# Minibinder design against a MepB domain protein

The target was a MepB domain-containing protein, and the sequence used may cover only one domain of it. The site consisted of a patch of β-strands and the loops around it. All structures and binding effects described here were computed, and none was measured.

Target sequence: MKFDLTELDTKYAGAADPALGHIPNDLIAAIQDVYKPAGMQLTDLALREAESVEYGASRFGLDGHTIVFRVAKTTPTKIGQFVTIWKRPTSGSIIAPLDVDDGVAFVVVSVSDATHRGQFIFDQKILASKGIMAINGKGGKRAIRVYPPWVKPVAKEAVRTQQWQLRYFLPLEQSGSADSVQVRRLFEV

Starting binder, 67 residues: DEEEERARRYFRREARRYRREAPGMTPAQRRAARRRIEDGLTPRQIDIVLMYMMDDDGDDDPFALLE

Computed backbone of the complex, before any changes:
């Protein structure tokens, strides 16, 4: 008998690309235990992307919204977690930040440590406001650092970044579930 | 590891050359030069360059040097 995540992968994942690897377990589990229980409908199956492959880059649809998904990582010299969010433009030669015109409604960043789990659910508005998404090809960032509630930055700029980021943070229980009221609030449902 | 150091050294060298030469290029020549630099890195190496240069060197996006 197959493992439960294998059956969910079949149900929620689109056509596989062996070069890119499997859809992250964090995403598959969240569709089952977080988004659908909050009343959201999977409208596009999850697909791996060639960009940001080290960070579990995937794309899927909820309630007709296109969502970009990433799994952040700790790094050797700075606290918090790092994630790349670049794209390869169809007409350009250089990798680029996501743009408000790309049709991405949310960027979801999965974060964890040994005893904590959660997701940042960033909408397009806040990402543009903070200069993370480009506007009409100008500005944006190809990578960001995120500060979950269990880290304690001391640098003033990191503290300010954590303060606004935490407004978009969804804690997950050890079971992988979340408060559906919070889920609906963060996805503006 | 040695591949990680090679990717960072490659990018720094190519970015420095680009910044020196780009003022004398047309927009088409700049696009071709940037593509050539990018083609010298795999997607994994792009992530390495972003991570290490933003972790070690500062918070600035290193690929902004090519814009």
């Amino acid at each position: 008998m197959k493992f439960d995540l294998t059956e969910l992968d079949t149900k929620y994942a689109g056509a596989a690309d062996p070069a890119l690897g499997h859809i992250p377990n964090d995403l598959i589990a969240a569709i089952q235990d977080v988004y659908k229980p909050a009343g959201m409908q999977l409208t596009d199956l999850a697909l791996r992307e060639a960009e940001s492959v080290e960070y579990g880059a995937s794309r899927f649809g909820l309630d007709g919204h296109t969502i970009v998904f990433r799994v952040a990582k700790t790094t050797p010299t700075k606290i918090g977690q790092f994630v790349t969010i670049w794209k390869r433009p169809t007409s350009g030669s250089i990798i680029a930040p996501l743009d408000v015109d790309d049709g991405v409604a949310f960027v979801v960043v999965s974060v964890s440590d040994a005893t904590h789990r959660g997701q940042f659910i960033f909408d397009q508005k806040i990402l543009a406001s903070k200069g993370i998404m480009a506007i009409n090809g100008k500005g944006g960032k190809r990578a960001i650092r995120v500060y979950p509630p269990w880290v304690k930055p001391v640098a003033k700029e990191a503290v300010r970044t954590q303060q606004w980021q935490l407004r978009y943070f969804l804690p997950l229980e050890q079971s992988g579930s979340a408060d559906s009221v919070q889920v609906r609030r963060l996805f503006e449902v | 590891d040695e591949e990680e150091e090679r990717a960072r050294r490659y990018f720094r060298r190519e970015a420095r050359r680009y910044r020196r030469e780009a003022p004398g290029m047309t927009p088409a020549q700049r696009r071709a030069a940037r593509r050539r630099i990018e083609d010298g890195l795999t997607p994994r190496q792009i992530d390495i360059v972003l991570m290490y240069m933003m972790d070690d060197d500062g918070d600035d996006d290193p690929f902004a040097l090519l814009e």

The target's strands contributed F82, T84, A143 and R145, and its loops added W86, I94 and I95, a stretch around E54, another from T75 to K78, and the basic R88 and R142. The binder met this surface with its second and third helices and its C-terminal loop. Each mutant was compared with the parent sequence, meaning the best design up to that point. Swaps always refer to the binder.

## 1. Y18L, R34L, D56E

Y18, in helix 1, had no steady contact. R34, in helix 2, rested on target I94, and D56, in helix 3, grazed target T77. The mutant was predicted to bind more tightly and became the parent sequence. The new residues made the same contacts, while binder D47 gained a hydrogen bond to the target's V53 backbone and binder E67 reached target I94. Leucine may suit the nonpolar I94 better than arginine, though no swap was isolated.

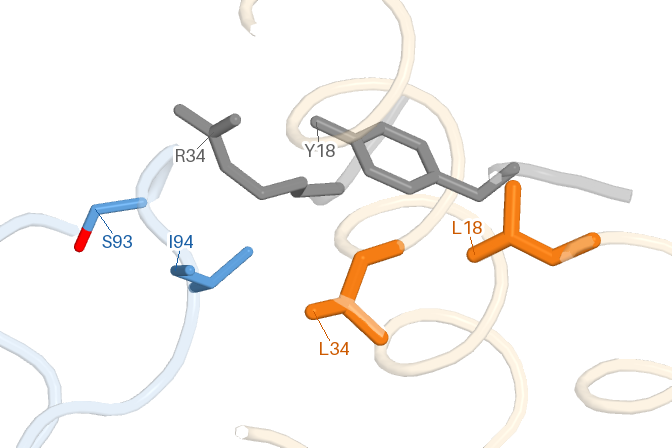
R34L and Y18L with target S93 and I94; close-ups show old side chains in gray, new ones in orange and target residues in blue. In every panel, a dashed line is a polar contact in that particular model; the text counts only contacts that most of the models share.

## 2. P27R, M53E, L65E

P27 in helix 2, M53 in helix 3 and L65 in the terminal loop all lacked steady target contacts. Together the swaps were predicted to be advantageous, and they were carried forward into the parent sequence. The new residues also stayed off the target, though binder R31 now leaned on target I94. The contacts explained little; the charged replacements may have favored the binder's own fold.

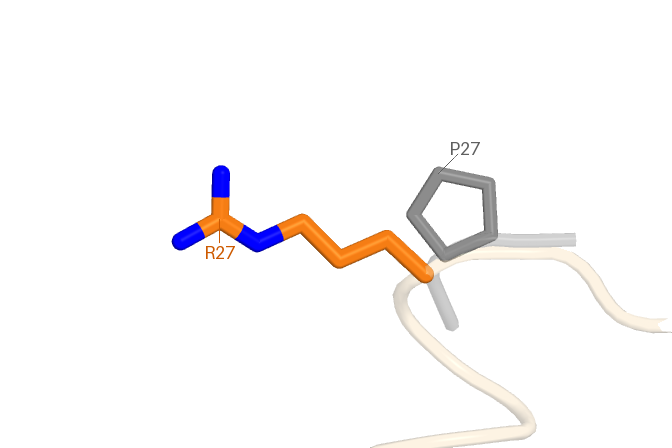
P27R, with no target residue near enough to draw.

## 3. R35H, M54V, A64N

R35, in helix 2, hydrogen-bonded to the target's S91 and S93 backbone. M54 lay against target F82 and A143, and A64 brushed target R142. A much weaker binder was expected. H35 bonded to the target's G92 backbone instead, and V54 lost target A143 and a backbone bond to target K78. These changes probably outweighed N64's new bonds to target G140 and R142.

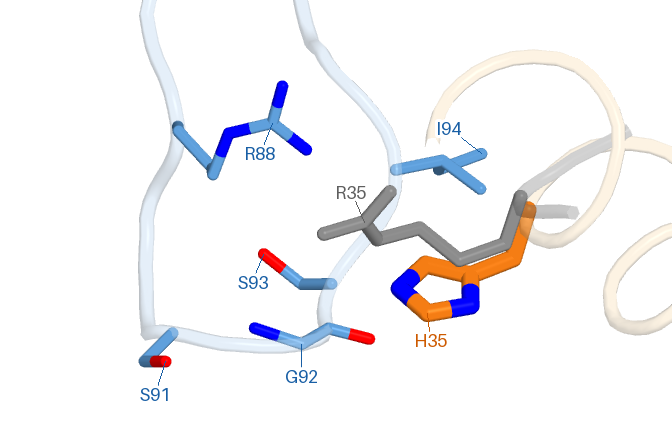
R35H beside target R88 and S91 to I94.

## 4. I46F, M51R, E67D

In helix 3, I46 touched target W86 and I95, and M51 covered target T75, P76 and F82. E67 formed a salt bridge with target R142. The combination was predicted to be severely damaging. F46 and D67 kept their partners, but the binder shifted, and R51 retained only target F82 while approaching target K73. Repulsion between those positive charges may have contributed.

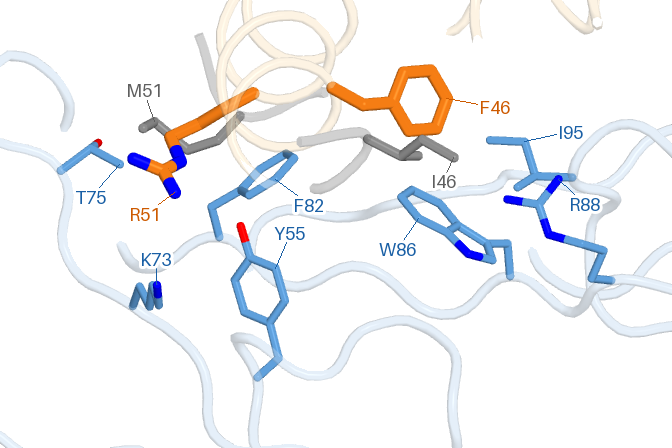
M51R and I46F with target residues including K73, F82, W86 and I95.

## 5. R44Y, D55E, D61F

R44 paired with target E54, and D61 with target R142. D55, in helix 3, hydrogen-bonded to the target's T75–K78 loop and formed a salt bridge with target R145. Predicted binding was far weaker. Y44 and F61 gave up their salt bridges, and the longer E55 kept its own but lost bonds to the target's loop backbone. Both lost charge pairing and a looser loop fit were plausible causes.

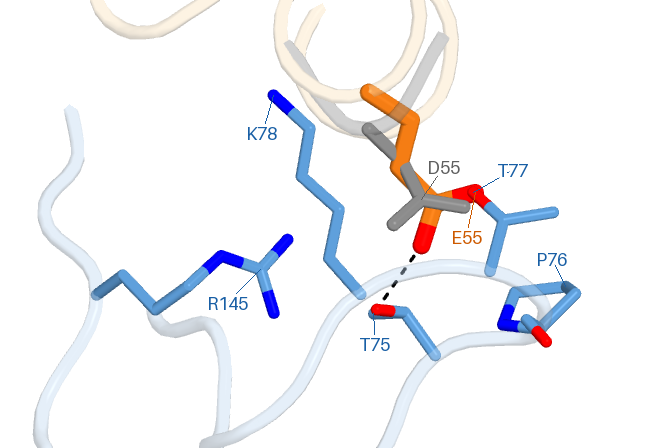
D55E with target T75 to K78 and R145.

## 6. M51Y, Y52V, F63V

M51 sat on target T75, P76 and F82, and Y52 skimmed target P76. F63, in the terminal loop, lay against target I95 and R142. This mutant was expected to be a far weaker binder. V63 kept its partners, but neither Y51 nor V52 reached target P76, and binder D55 lost target T75. A rigid ring at 51 may have disturbed the fit around this target loop.

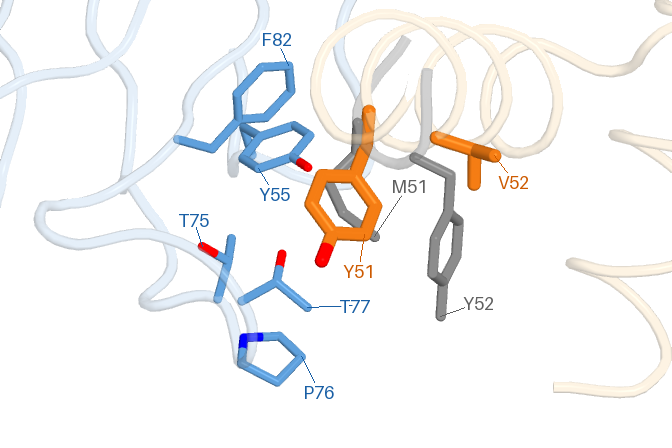
M51Y and Y52V with target Y55, T75 to T77 and F82.

## 7. I46V, D55V, F63L

I46 rested on target W86 and I95, D55 bonded to the target's T75–K78 loop and R145, and F63 touched target I95 and R142. The swaps were predicted to be highly damaging. L63 held the same contacts, but the smaller V46 scarcely reached its partners. V55, with no polar side chain, lost the hydrogen bonds and salt bridge, which was probably costly.

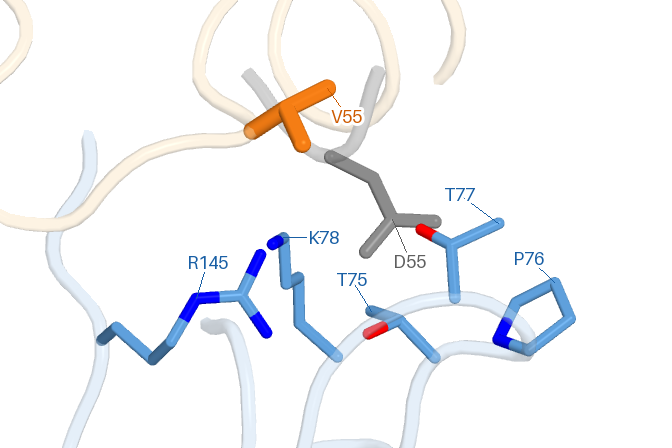
D55V with target T75 to K78 and R145.

## 8. R27P, M51P, E67D

R27 had no steady contact, M51 covered target T75, P76 and F82, and E67 touched target I94 and R142. The mutant was predicted to bind far more weakly. No reliable placement on the target emerged. Proline lacks the backbone NH that a helix relies on, so P51 may have distorted helix 3; P27 merely restored the starting residue.

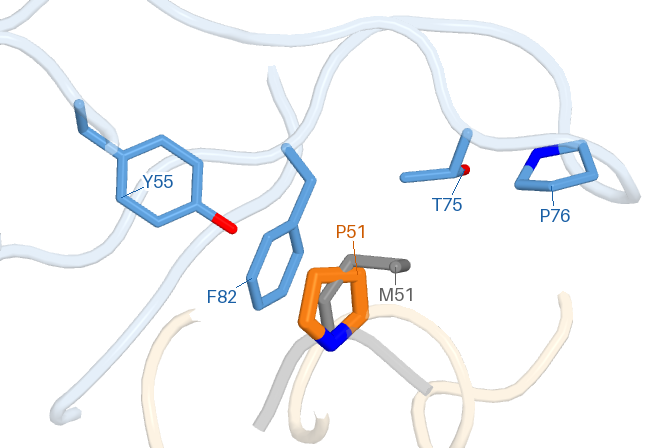
M51P with target Y55, T75, P76 and F82.

## 9. R35Y, M54I, D59F

R35 bonded to the target's S91 and S93 backbone, M54 touched target F82 and A143, and loop residue D59 paired with target K78. Binding was predicted to weaken sharply. Y35 lost the hydrogen bonds, and F59 traded its salt bridge for contact with target K141. I54 kept its packing but lost its backbone bond to target K78, and binder D55 loosened from target T75 and T77. These polar losses likely added up.

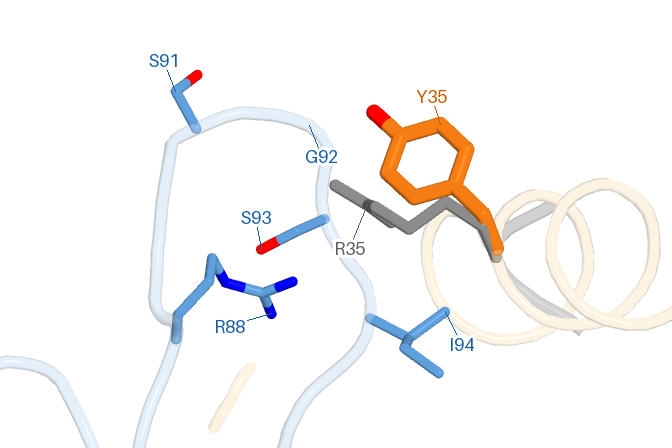
R35Y beside target R88 and S91 to I94.

## 10. R35E, D47E, M51H

D47, in helix 3, hydrogen-bonded to target T84, W86 and the V53–E54 backbone. R35 held the target's S91–I94 loop, and M51 sat on target T75, P76 and F82. The changes were predicted to be very damaging. The binder moved, leaving E47 touching only target Y55 and E35 only target I94, although H51 gained a bond to target R145. Glutamate was probably too long to reproduce the bonds at 47.

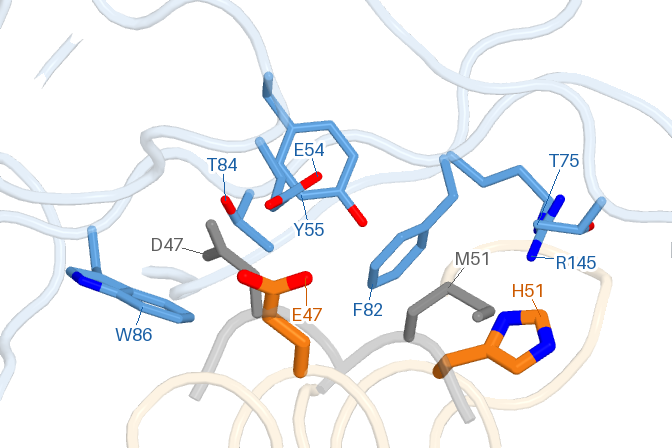
D47E and M51H with target residues including E54, Y55, T84, W86 and R145.

## 11. M54A, F63Y, E67Q

M54 touched target F82 and A143, F63 lay on target I95 and R142, and E67 paired with target R142. These swaps were predicted to be tolerated, with binding about the same, and the parent sequence was retained. Y63 added target I94, and Q67 replaced the salt bridge with a hydrogen bond. A54 lost target A143 but kept the backbone bond to target K78, unlike valine and isoleucine, which may matter more than bulk here.

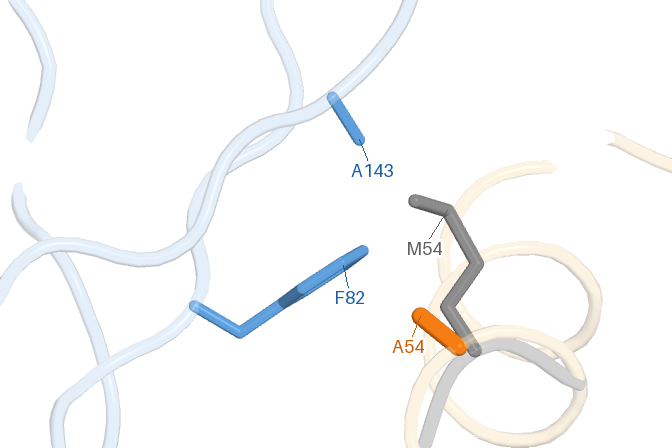
M54A with target F82 and A143.

## 12. D47Y, L50T, D57N

D47 bonded to target T84, W86 and the V53–E54 backbone. L50, in helix 3, rested on target F82, T84 and R142, and D57's backbone bonded to target K78. The mutant was expected to be a weaker binder. Y47 packed without hydrogen bonding, T50 touched only target W86, and N57 lost its contact. Packing alone apparently could not replace the aspartate's bonds, though the other swaps may have shared the cost.

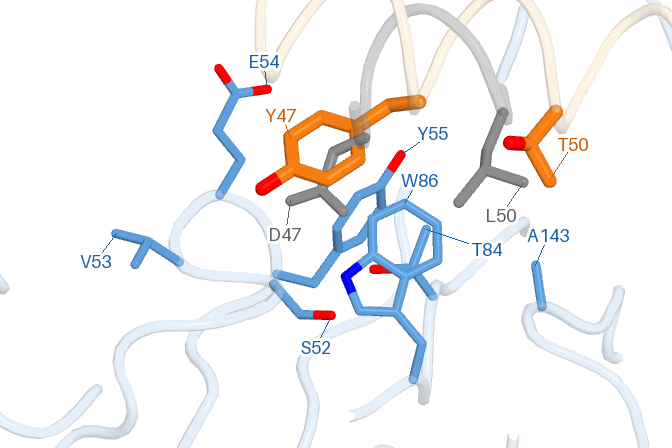
D47Y and L50T with target residues including S52 to Y55, T84 and W86.

## 13. R35K, D47L, L50F

R35 and D47 both hydrogen-bonded to the target's backbone, at S91 and S93 and at V53 and E54 respectively. L50 touched target F82, T84 and R142. Weaker binding was predicted. In a shifted complex, K35 and L47 packed but formed no hydrogen bonds, and F50 moved toward target W86 and I95. Leucine resembles aspartate in shape, so the loss at 47 was likely one of polarity.

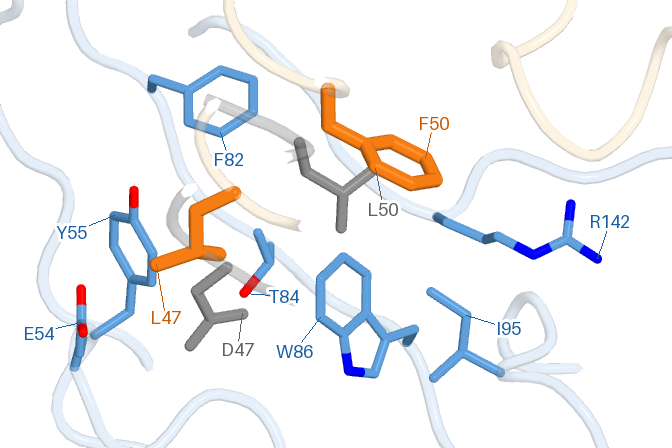
D47L and L50F with target residues including E54, F82, T84, W86 and I95.

## 14. I46F, L50F, D59N

I46 lay on target W86 and I95, L50 on target F82, T84 and R142, and D59 paired with target K78. The set was predicted to be damaging. Both phenylalanines touched target W86 and I95, N59 lost the salt bridge, and binder R35 and E38 came off target I94. The rings may have crowded helix 2 away from that loop.

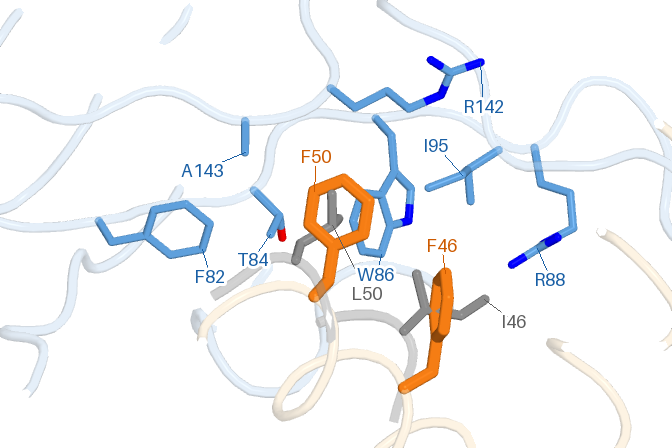
L50F and I46F with target residues including F82, T84, W86 and I95.

## 15. L50K, D55V, A64V

L50 touched target F82, T84 and R142, D55 bonded to the target's T75–K78 loop and R145, and A64 grazed target R142. Far weaker binding was expected. The complex could not be modelled with confidence. Lysine would bring positive charge to a partly nonpolar patch beside target R142, and valine would remove D55's polar bonds; either could have destabilized docking.

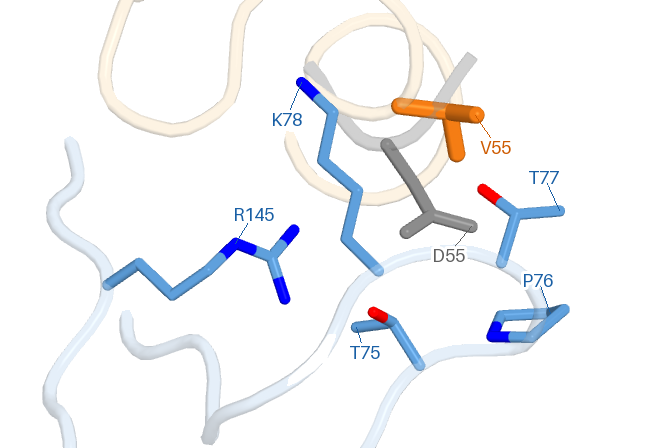
D55V with target T75 to K78 and R145, the mutant laid onto the parent sequence's pose.

## 16. R35K, E38F, I46L

R35 bonded to the target's S91 and S93 backbone. E38, also in helix 2, paired with target R88 and bonded to the target's I95 backbone, while I46 touched target W86 and I95. The mutant was predicted to bind much more weakly. K35 and F38 kept only packing contacts, L46 barely reached target W86, and the binder shifted. Helix 2 had probably lost its polar anchoring.

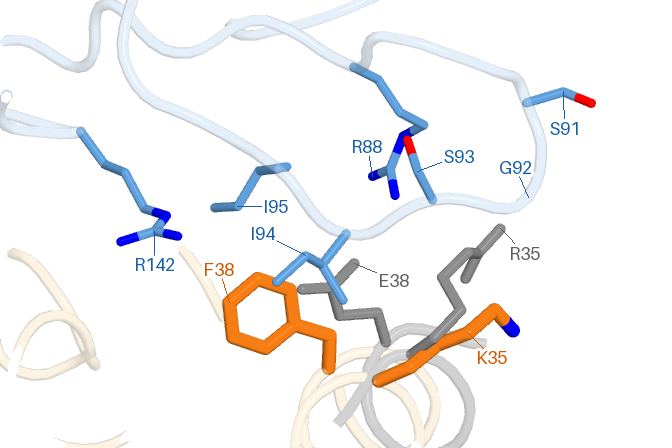
R35K and E38F with target residues including R88 and S91 to I95.

## 17. D57E, A64G, E67W

In the terminal loop, D57's backbone bonded to target K78, A64 brushed target R142, and E67 touched target I94 and paired with R142. The swaps were predicted to be strongly damaging. E57 and W67 made no steady contacts, and G64 still only grazed target R142. Those losses, plus glycine's flexibility, may have loosened the tail, though they did not clearly explain so large an effect.

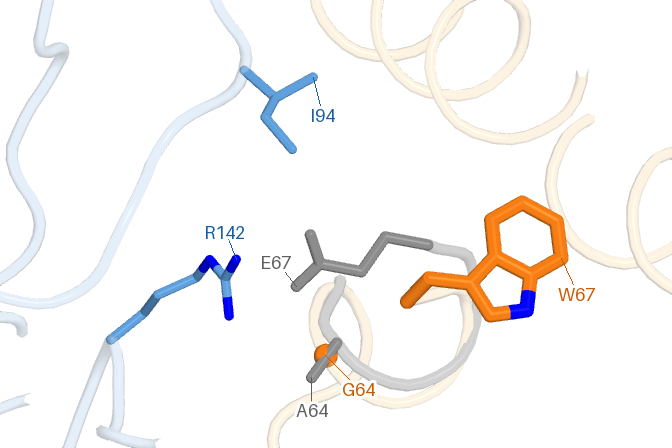
E67W and A64G with target I94 and R142.

## 18. E38D, E56G, E67D

E38 paired with target R88 and touched target I94 and I95, E56 skimmed target T77, and E67 reached target I94 and R142. The result was expected to be a much weaker binder. D38 kept its polar bonds but no longer packed on target I95, while G56 and D67 had no steady contacts. Shorter acids may have lacked reach, and glycine may have frayed the end of helix 3.

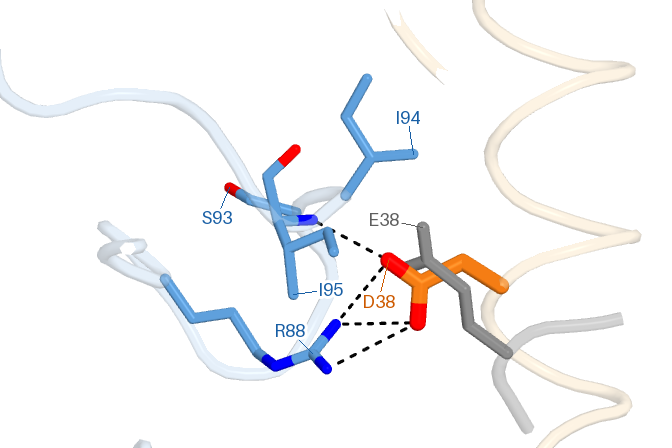
E38D with target R88 and S93 to I95.

## The best design

Mutant 2 was the best overall, carrying Y18L, P27R, R34L, M53E, D56E and L65E. It was predicted to bind far more tightly than the starting binder, with a confidently modelled interface.

Final sequence: DEEEERARRYFRREARRLRREAPGMTRAQRRAALRRIEDGLTPRQIDIVLMYEMDEDGDDDPFAELE

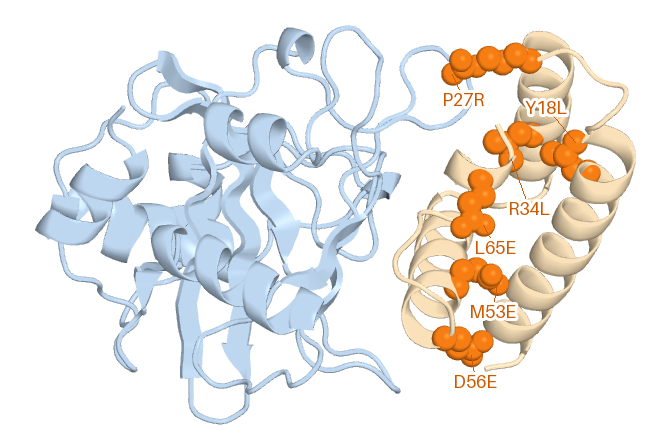
The final complex, with the target in pale blue, the binder in pale orange and side chains that differ from the start as orange spheres.

## What the target wants

Swaps always came in groups, so preferences at single positions were inferred. The predictions favored aspartate at binder position 47, bonding to target T84, W86 and the V53–E54 backbone, and at 55, bonding to the target's T75–K78 loop and R145. Between and beside these they favored nonpolar, nonaromatic side chains: I46, L50 and M51 over the target's W86, I95 and F82.

In helix 2, the modelled interface relied on binder R35 and E38 to hold the target's R88–I95 loop. Around the edge, the predictions favored complementary charges, with binder R44 facing target E54, D59 facing target K78, and D61 and E67 facing target R142. Alanine at 54, tyrosine at 63 and glutamine at 67 were tolerated together.

The predictions argued against resizing the acids at 38, 47 and 55 or making them nonpolar, and against rings at 46, 50 and 51, positive charge at 50 or 51, β-branched residues at 54, and proline within helix 3. The predicted gains came from swaps at the rim or away from the target, which left the central contacts intact.